# Varying a minibinder against a MazG-like protein

Our target was a MazG-like family protein from Clostridia.

Target sequence: MRKEDFNIMYNVKVIEELKADLLCTIGDLFKILTKGSNIAQNAILDCISGAIIVLYLLSERLGYSHTAVDENMRKKLKVGIIEEDKIEKEGKDLTKLYNHLKERE

Starting binder sequence: VRFSFKDLGEADTPEERRKQFNRAEKLMMDNLDAAIEKSLEDGKNAEGEDRKALEKSLADFKKSAEDLRRTLRAI

The two are predicted to dock like this:
């Protein structure tokens, strides 16, 4: 097996494991919803942060840089702001996230 | 949350990775169903249009999770 072939096989393994890890992380978030008042203070934040991290890692393995993802997120948010999606009209939620992403530049 | 694959088993072969993904799908869907059941129980006193809105929101939520599962499988 050549070195390039091993690297390709390892990358496929990482992609498949990240896909499964994302499902487990989302499953953990659903499990937290069943606990009601027994939710640990940071459990939801940990799941949300973990899912975001996994998505960035997965996208990079699929050929999209973190910068490309962020740029596409800003583009999608701008469309929603201009079209005044319901969540934007009720609290400027898309504008707040758009400004946050722009400040990371 | 986890960056460990041990809860899902070893995945060194394509068949093992398929089994790992299937277990992750089941875990997500089982926990989704439990969350839906809890939401329905918490809203058991809702009536009329409020009940219909709750049921529609939960159906849409489940459809979105199924769409995510299908999307990840296709990758």
């Amino acid at each position: 097996m050549r070195k390039e072939d091993f690297n390709i096989m390892y990358n496929v393994k990482v992609i498949e494991e990240l896909k499964a890890d994302l499902l487990c992380t989302i499953g953990d978030l659903f499990k937290i919803l069943t606990k009601g008042s027994n939710i640990a203070q940071n459990a939801i934040l940990d799941c949300i942060s973990g899912a975001i991290i996994v998505l960035y890692l997965l996208s990079e393995r699929l050929g999209y840089s973190h910068t490309a993802v962020d740029e596409n997120m800003r583009k999608k948010l701008k469309v929603g702001i201009i079209e005044e999606d319901k969540i934007e009209k009720e609290g400027k939620d898309l504008t707040k996230l758009y400004n946050h992403l722009k400040e990371r530049e | 949350v986890r960056f460990s694959f041990k809860d899902l088993g070893e995945a060194d072969t394509p068949e093992e990775r398929r089994k790992q993904f299937n277990r992750a799908e089941k875990l997500m869907m089982d926990n989704l169903d439990a969350a839906i059941e809890k939401s329905l129980e918490d809203g058991k006193n809702a009536e009329g249009e409020d009940r219909k809105a709750l049921e529609k929101s939960l159906a849409d939520f489940k459809k979105s999770a199924e769409d995510l599962r299908r999307t990840l499988r296709a990758i």

Nothing here was measured experimentally: the structures and the effects on binding are all computed predictions.

## 1. F3V+D12K+L32D

Let's begin with three binder residues: Phe3 grazed target Asp21, Gly50 and Ile53, Asp12 formed a salt bridge with target Lys13, and Leu32 rested on target Phe30. The mutant ranked worse than the starting design, our baseline. It had no reliable bound model, but reversing a charge beside a lysine and removing hydrophobic surface were both plausible costs.

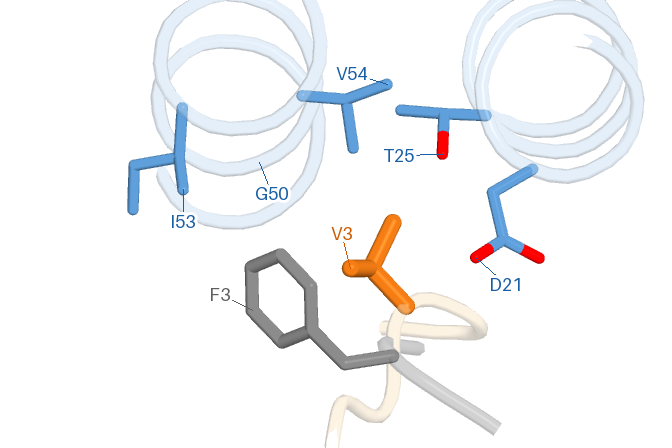
F3V near target Asp21, Ile53 and Val54, with the old side chain gray, the new one orange and target residues blue. Only one of the repeated predictions is pictured each time, with dashes for its possible hydrogen bonds; the discussion ignores those that don't recur across predictions.

## 2. F5G+A35G+L68R

Binder Phe5 lay against target Glu17 and Asp21. In the binder's helices, Ala35 brushed target Phe30 and Thr34, and Leu68 just reached target Ile26. Together, the replacements were predicted to be strongly deleterious. The new contacts were uncertain, though the glycines could have loosened the binder, and arginine could have disturbed its hydrophobic packing.

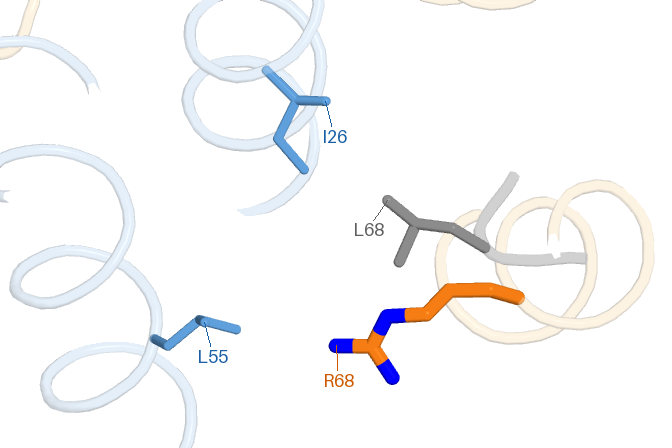
L68R with target Ile26 and Leu55.

## 3. K38N

Now take a single replacement. Lys38, in the binder's first helix, leaned on target Thr34. Asparagine ranked worse. Without a dependable model of the complex, we can only suspect that the shorter side chain lacked lysine's reach or suited the helix less well.

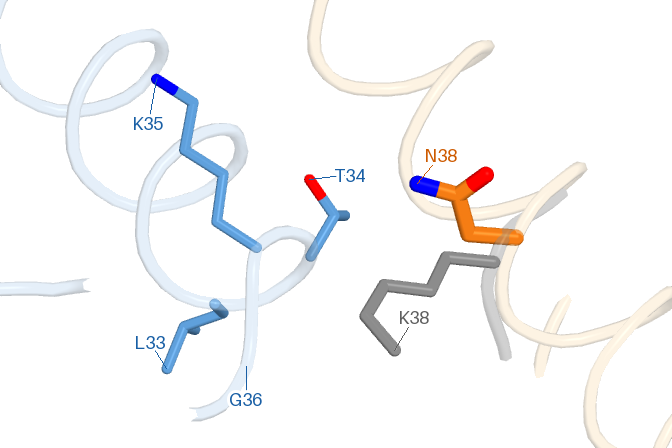
K38N beside target Leu33, Thr34 and Lys35.

## 4. L32V+I75W

Binder Leu32 met target Phe30, while Ile75, at the binder's C terminus, sat against target Lys19 and Leu62. This pair ranked far worse, and its placement on the target was unclear. Valine may have fitted the helix poorly, or tryptophan may have been too bulky.

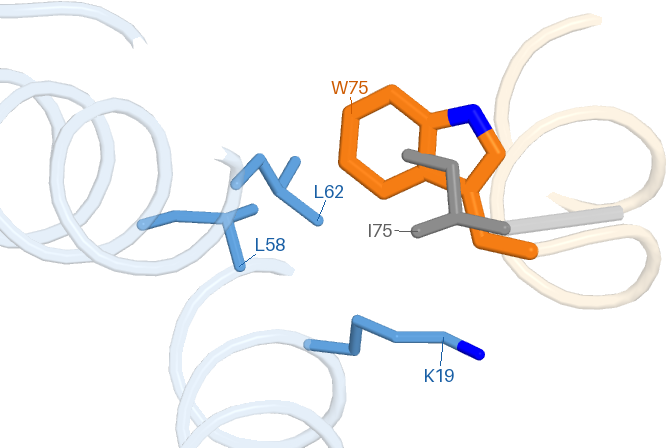
I75W near target Lys19, Leu58 and Leu62.

## 5. L8D+D12W+R73E

In the binder's opening loop, Leu8 touched target Cys24 and Asp12 paired with target Lys13. Arg73, in its second helix, skimmed target Lys19. The combination was predicted to be deleterious. No trustworthy arrangement emerged, but tryptophan cannot make the salt bridge, and aspartate probably could not stand in for leucine's nonpolar surface.

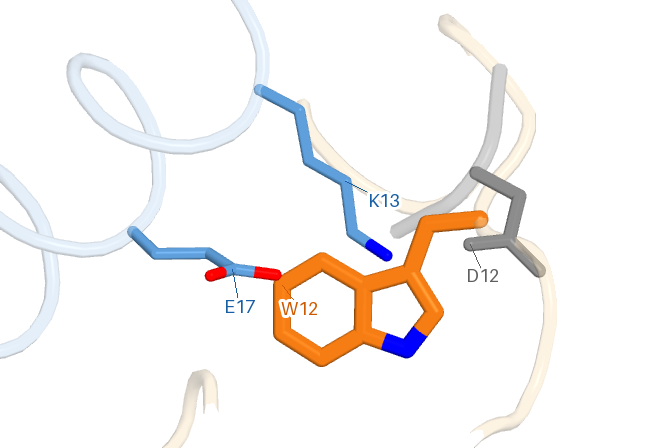
D12W with target Lys13 and Glu17.

## 6. L32M+I75V

Here we return to binder Leu32, on target Phe30, and binder Ile75, on target Lys19 and Leu62. The mutant ranked worse and could not be placed reliably. Both replacements were hydrophobic, which suggested that size or shape mattered at one or both sites.

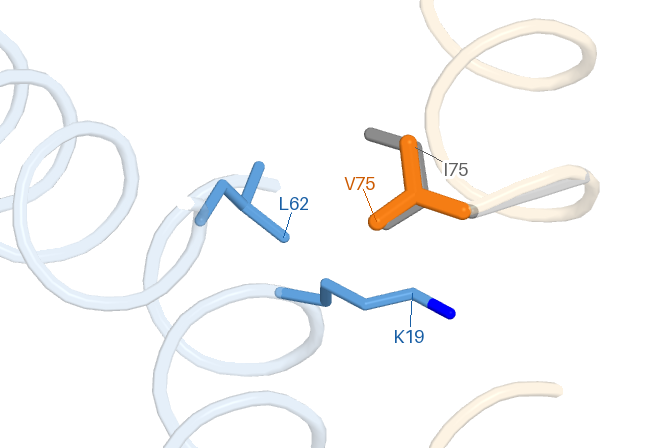
I75V beside target Lys19 and Leu62.

## 7. L32I

What about changing only binder Leu32, the neighbor of target Phe30, to its isomer? Isoleucine was predicted to be deleterious, so the starting design remained the baseline. The contacts could not be read with confidence. Isoleucine branches closer to the backbone, which may have suited the helix or the approach to the ring less well.

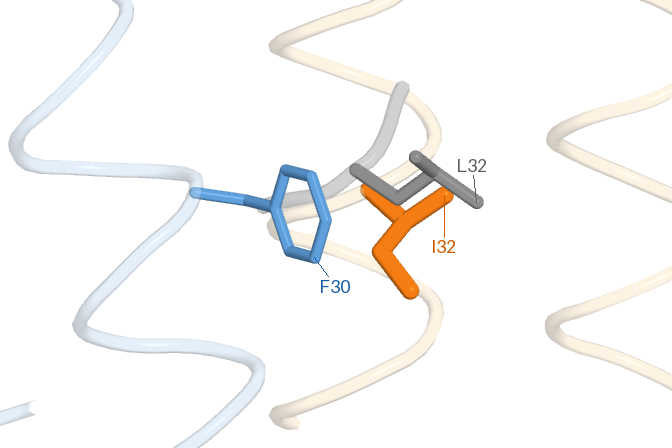
L32I next to target Phe30.

## 8. A35Y+F61L

Ala35, in the binder's first helix, made only glancing contact with target Phe30 and Thr34. Phe61, in its second, lay against that same target ring. This mutant ranked better and became the baseline.

Tyr35 now covered target Phe30 and Leu33, while Leu61 kept the contact with target Phe30. Elsewhere, binder Phe5 reached target Leu57 and the backbone of binder Gly9 hydrogen-bonded to target Glu17. Binder Leu8 left target Cys24, and binder Met28 and Asn31 left target Phe30. Tyrosine plausibly filled space that alanine had left open, although the two replacements were tested together.

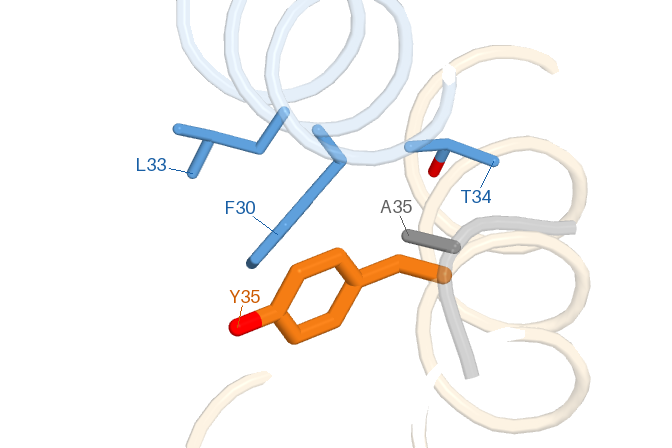
A35Y with target Phe30, Leu33 and Thr34.

## 9. Y35I

In the new baseline, binder Tyr35 lay across target Phe30 and Leu33. With isoleucine there, the design ranked worse. Ile35 still touched both and added target Thr34, so the local contacts alone did not explain the result. A broad ring may have matched this surface better than a compact, branched side chain.

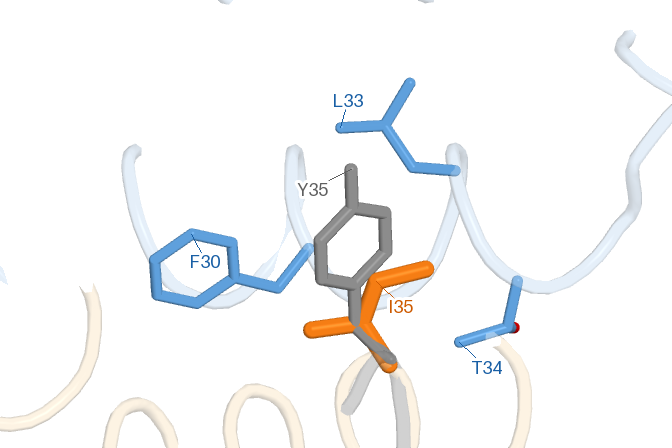
Y35I beside target Phe30, Leu33 and Thr34.

## 10. L61Q

Binder Leu61 also rested against target Phe30. Glutamine was predicted to be neutral, and the baseline kept leucine. Gln61 only grazed the ring, while the binder's opening loop traded some contacts for others. Close hydrophobic contact from position 61 seemed dispensable with Tyr35 present.

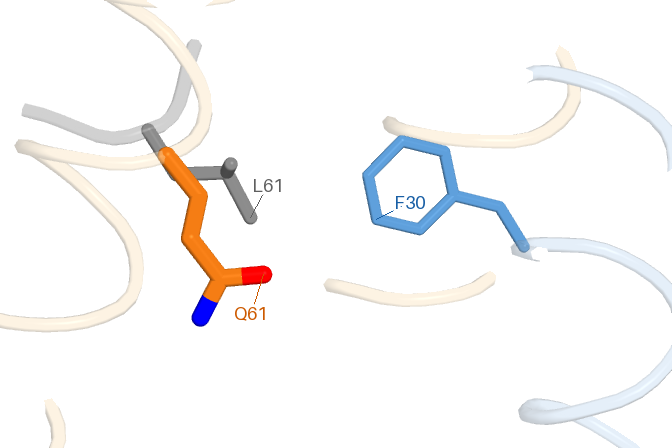
L61Q near target Phe30.

## 11. E10D+L27V+A34G

Binder Leu27 sat on target Cys24, whereas binder Glu10 and Ala34 had only marginal contact with target Glu17 and Thr34, respectively. The mutant ranked about the same and was not carried forward. Val27 retained the cysteine contact, Gly34 stayed marginal, and Asp10 had no consistent partner. Apparently, little of importance had changed.

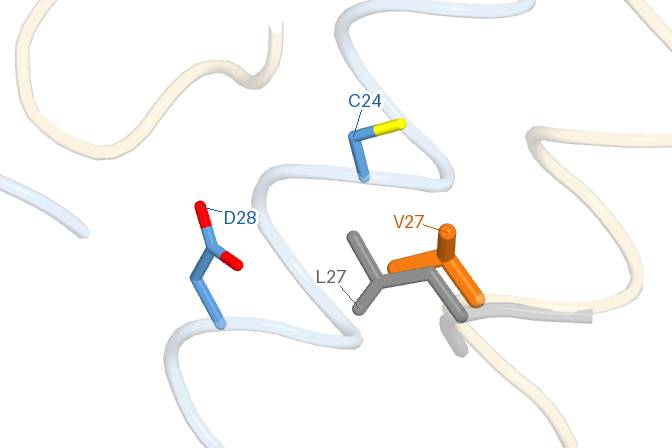
L27V with target Cys24 and Asp28.

## 12. L27H+L61M+L72D

Binder Leu27 and Leu61 touched target Cys24 and Phe30, respectively. Leu72, in the binder's second helix, nestled among target Lys19, Leu22 and Leu23, with a backbone hydrogen bond to that lysine. Replacing all three ranked far worse and left no credible bound model. A carboxylate facing two leucines was a likely cost, since burying charge is unfavorable, but the other replacements may have contributed.

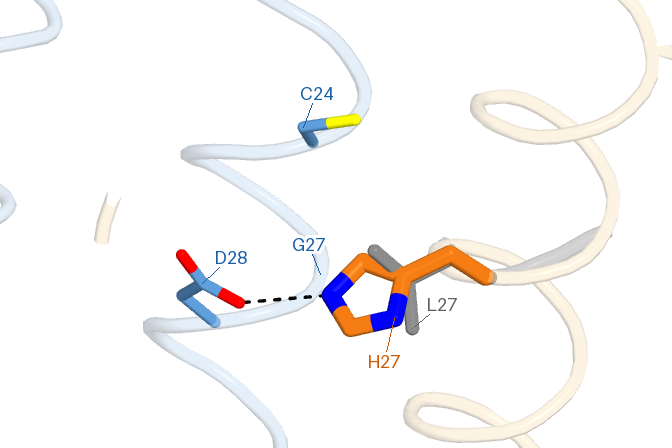
L27H near target Cys24, Gly27 and Asp28.

## 13. F3R+L72K

In this baseline, binder Phe3 lay against target Asp21 and Val54, and binder Leu72 occupied the patch formed by target Lys19, Leu22 and Leu23. The pair was predicted to be strongly deleterious. The new geometry was uncertain, but both replacements put charge near hydrophobic surface, and Lys72 may also have repelled target Lys19.

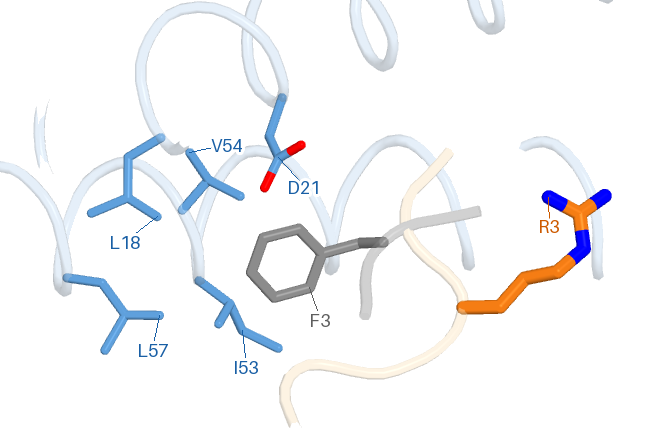
F3R with target Asp21, Ile53, Val54 and Leu57.

## 14. Q20K+Y35Q

Along the binder's first helix, Gln20 touched target Ala20, and Tyr35 covered target Phe30 and Leu33. This mutant ranked far worse. Lys20 kept the alanine contact, but Gln35 only skimmed target Phe30, Leu33 and Thr34. Lost aromatic packing was the likelier cause, in keeping with Y35I, though the added charge could not be excluded.

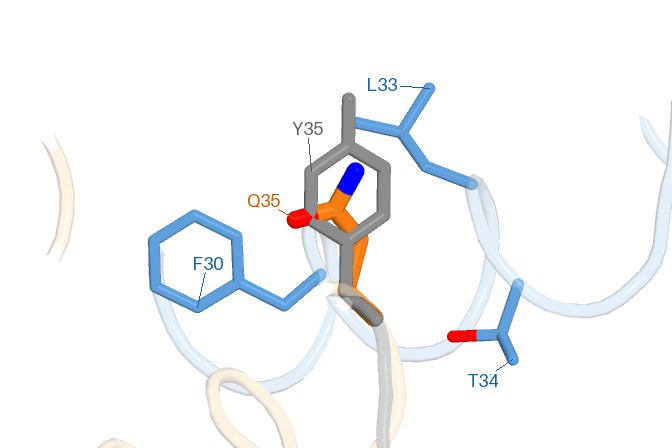
Y35Q near target Phe30, Leu33 and Thr34.

## 15. L61Y

Consider binder Leu61 again, in contact with target Phe30. Tyrosine here was predicted to be deleterious. It made no persistent contact with the target, and the binder's loop contacts shifted as they had with glutamine. Because glutamine was tolerated, the difficulty was perhaps in accommodating a large, rigid ring.

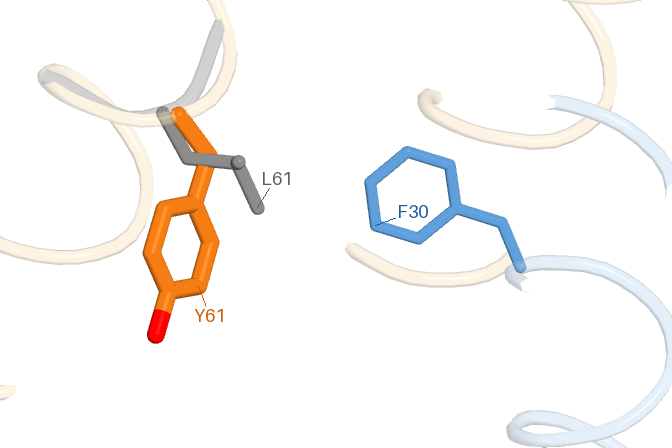
L61Y with target Phe30.

## 16. A24L+A34L+L72K

Binder Ala24 fitted against target Ala20 and Leu23, binder Ala34 brushed target Thr34, and binder Leu72 met target Lys19, Leu22 and Leu23. The mutant ranked far worse, with no reliably defined complex. Every mutant with a charge at position 72 had now fallen sharply, although none isolated that change. Here, Leu24 might also have crowded a tight spot.

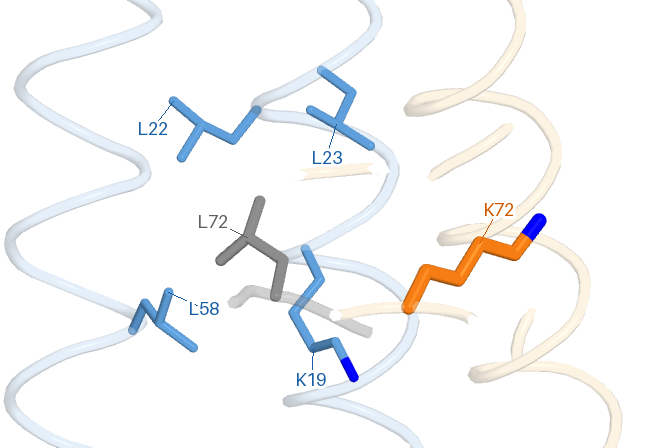
L72K near target Lys19, Leu22 and Leu23, with the mutant laid onto the baseline's pose.

## 17. R17Y

Arg17, early in the binder's first helix, lay along target Lys13 and Glu16. Tyrosine ranked far better, giving us a new baseline.

Tyr17 kept both contacts and added target Val12. In the binder's loop, Arg2 gained a salt bridge to target Asp21 and Phe3 reached target Ile53, while Phe5 and Gly9 lost their contacts with target Leu57 and Glu17. The ring probably suited the nonpolar stems of the target's charged side chains, and removing a positive charge beside target Lys13 may also have helped.

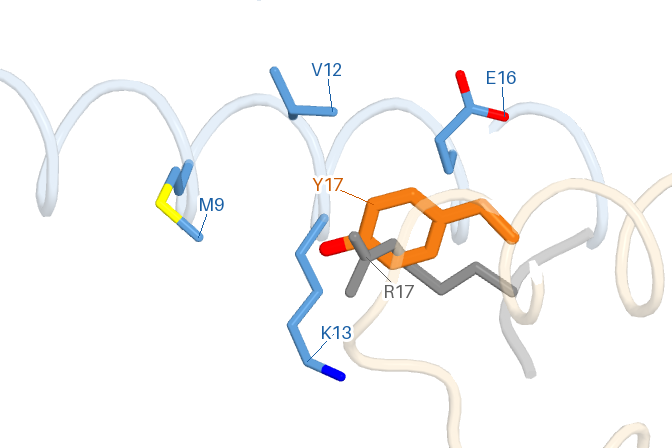
R17Y among target Met9, Val12, Lys13 and Glu16.

## 18. V1S+F5S+L27Y

Binder Val1 just reached target Asp21. Binder Phe5 now lay against target Asp28, Ile32 and Cys47, with a backbone hydrogen bond to that aspartate, and binder Leu27 touched target Cys24 and Gly27. The combination was predicted to be beneficial, and all three replacements entered the baseline.

Ser1 hydrogen-bonded to target Asp21. Ser5 kept the backbone bond, and both it and Tyr27 added hydrogen bonds to target Asp28, with the tyrosine preserving leucine's contacts. Binder Phe3 and Ser4 gained hydrogen bonds to target Thr25 and Cys24, respectively. Binder Arg2 lost its salt bridge, but binder Lys6 no longer sat near the like charge of target Lys31. The polar network plausibly outweighed the losses, though no single replacement could take the credit.

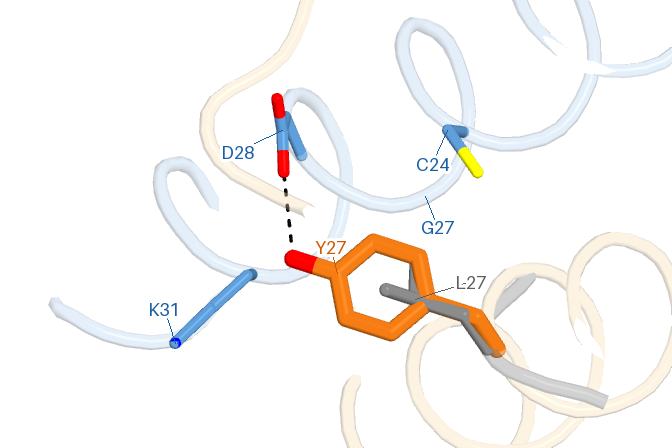
L27Y with target Cys24, Gly27, Asp28 and Lys31.

## 19. L32R

Binder Leu32 still rested on target Phe30. Arginine was predicted to be neutral, so leucine stayed. Arg32 kept the contact, and binder Met28 regained the same ring, while binder Asn31 left target Lys31. Arginine's unbranched stem may have supplied the packing while its charge stayed exposed to water.

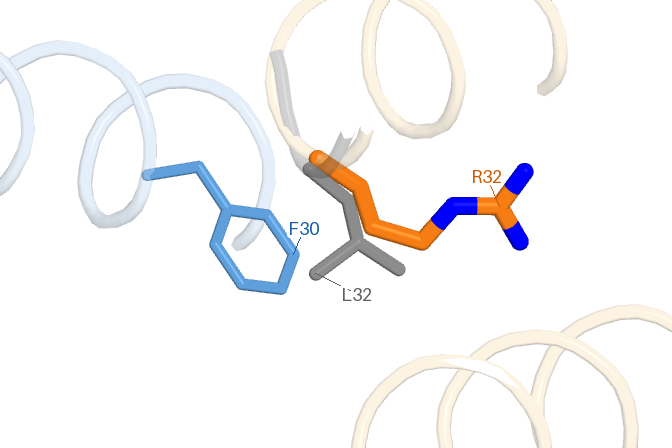
L32R beside target Phe30.

## What the predictions favor

The best design carried V1S+F5S+R17Y+L27Y+A35Y+F61L. It ranked far better than the start and had a confidently predicted interface.

Final binder sequence: SRFSSKDLGEADTPEEYRKQFNRAEKYMMDNLDAYIEKSLEDGKNAEGEDRKALEKSLADLKKSAEDLRRTLRAI

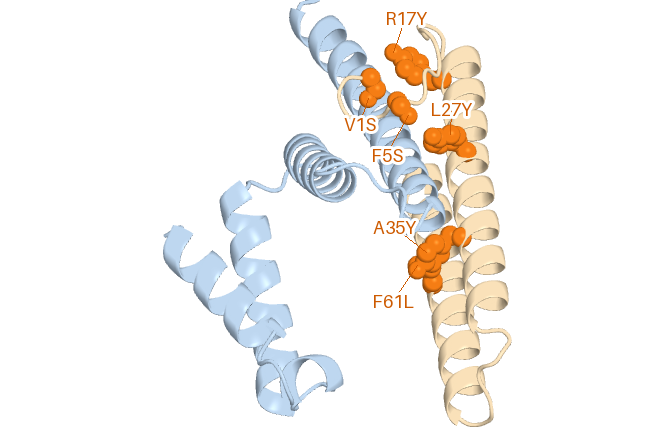
The final complex, with the target pale blue, the binder pale orange and side chains that differ from the start as orange spheres.

So what does this target want? The predictions favor tyrosine at binder position 17, along target Lys13 and Glu16, and at position 35, over target Phe30 and Leu33. Single replacements supported both choices. They also favor, as a group, hydroxyl side chains at binder positions 1, 5 and 27, bonding to target Asp21 and Asp28.

Combined replacements pointed, less directly, to keeping binder Phe3 against target Ile53 and Val54, binder Leu72 against target Leu22 and Leu23, and binder Ile75 against target Leu62. Binder Asp12, opposite target Lys13, had similar support, while binder Lys38 outranked asparagine in a direct comparison.

On the binder, the predictions argue against charge at positions 3 and 72, branching next to the backbone at 32, tyrosine at 61 and loss of the ring at 35. They favor nonpolar side chains shaped to each hydrophobic patch, with hydrogen-bond donors facing the target's aspartates.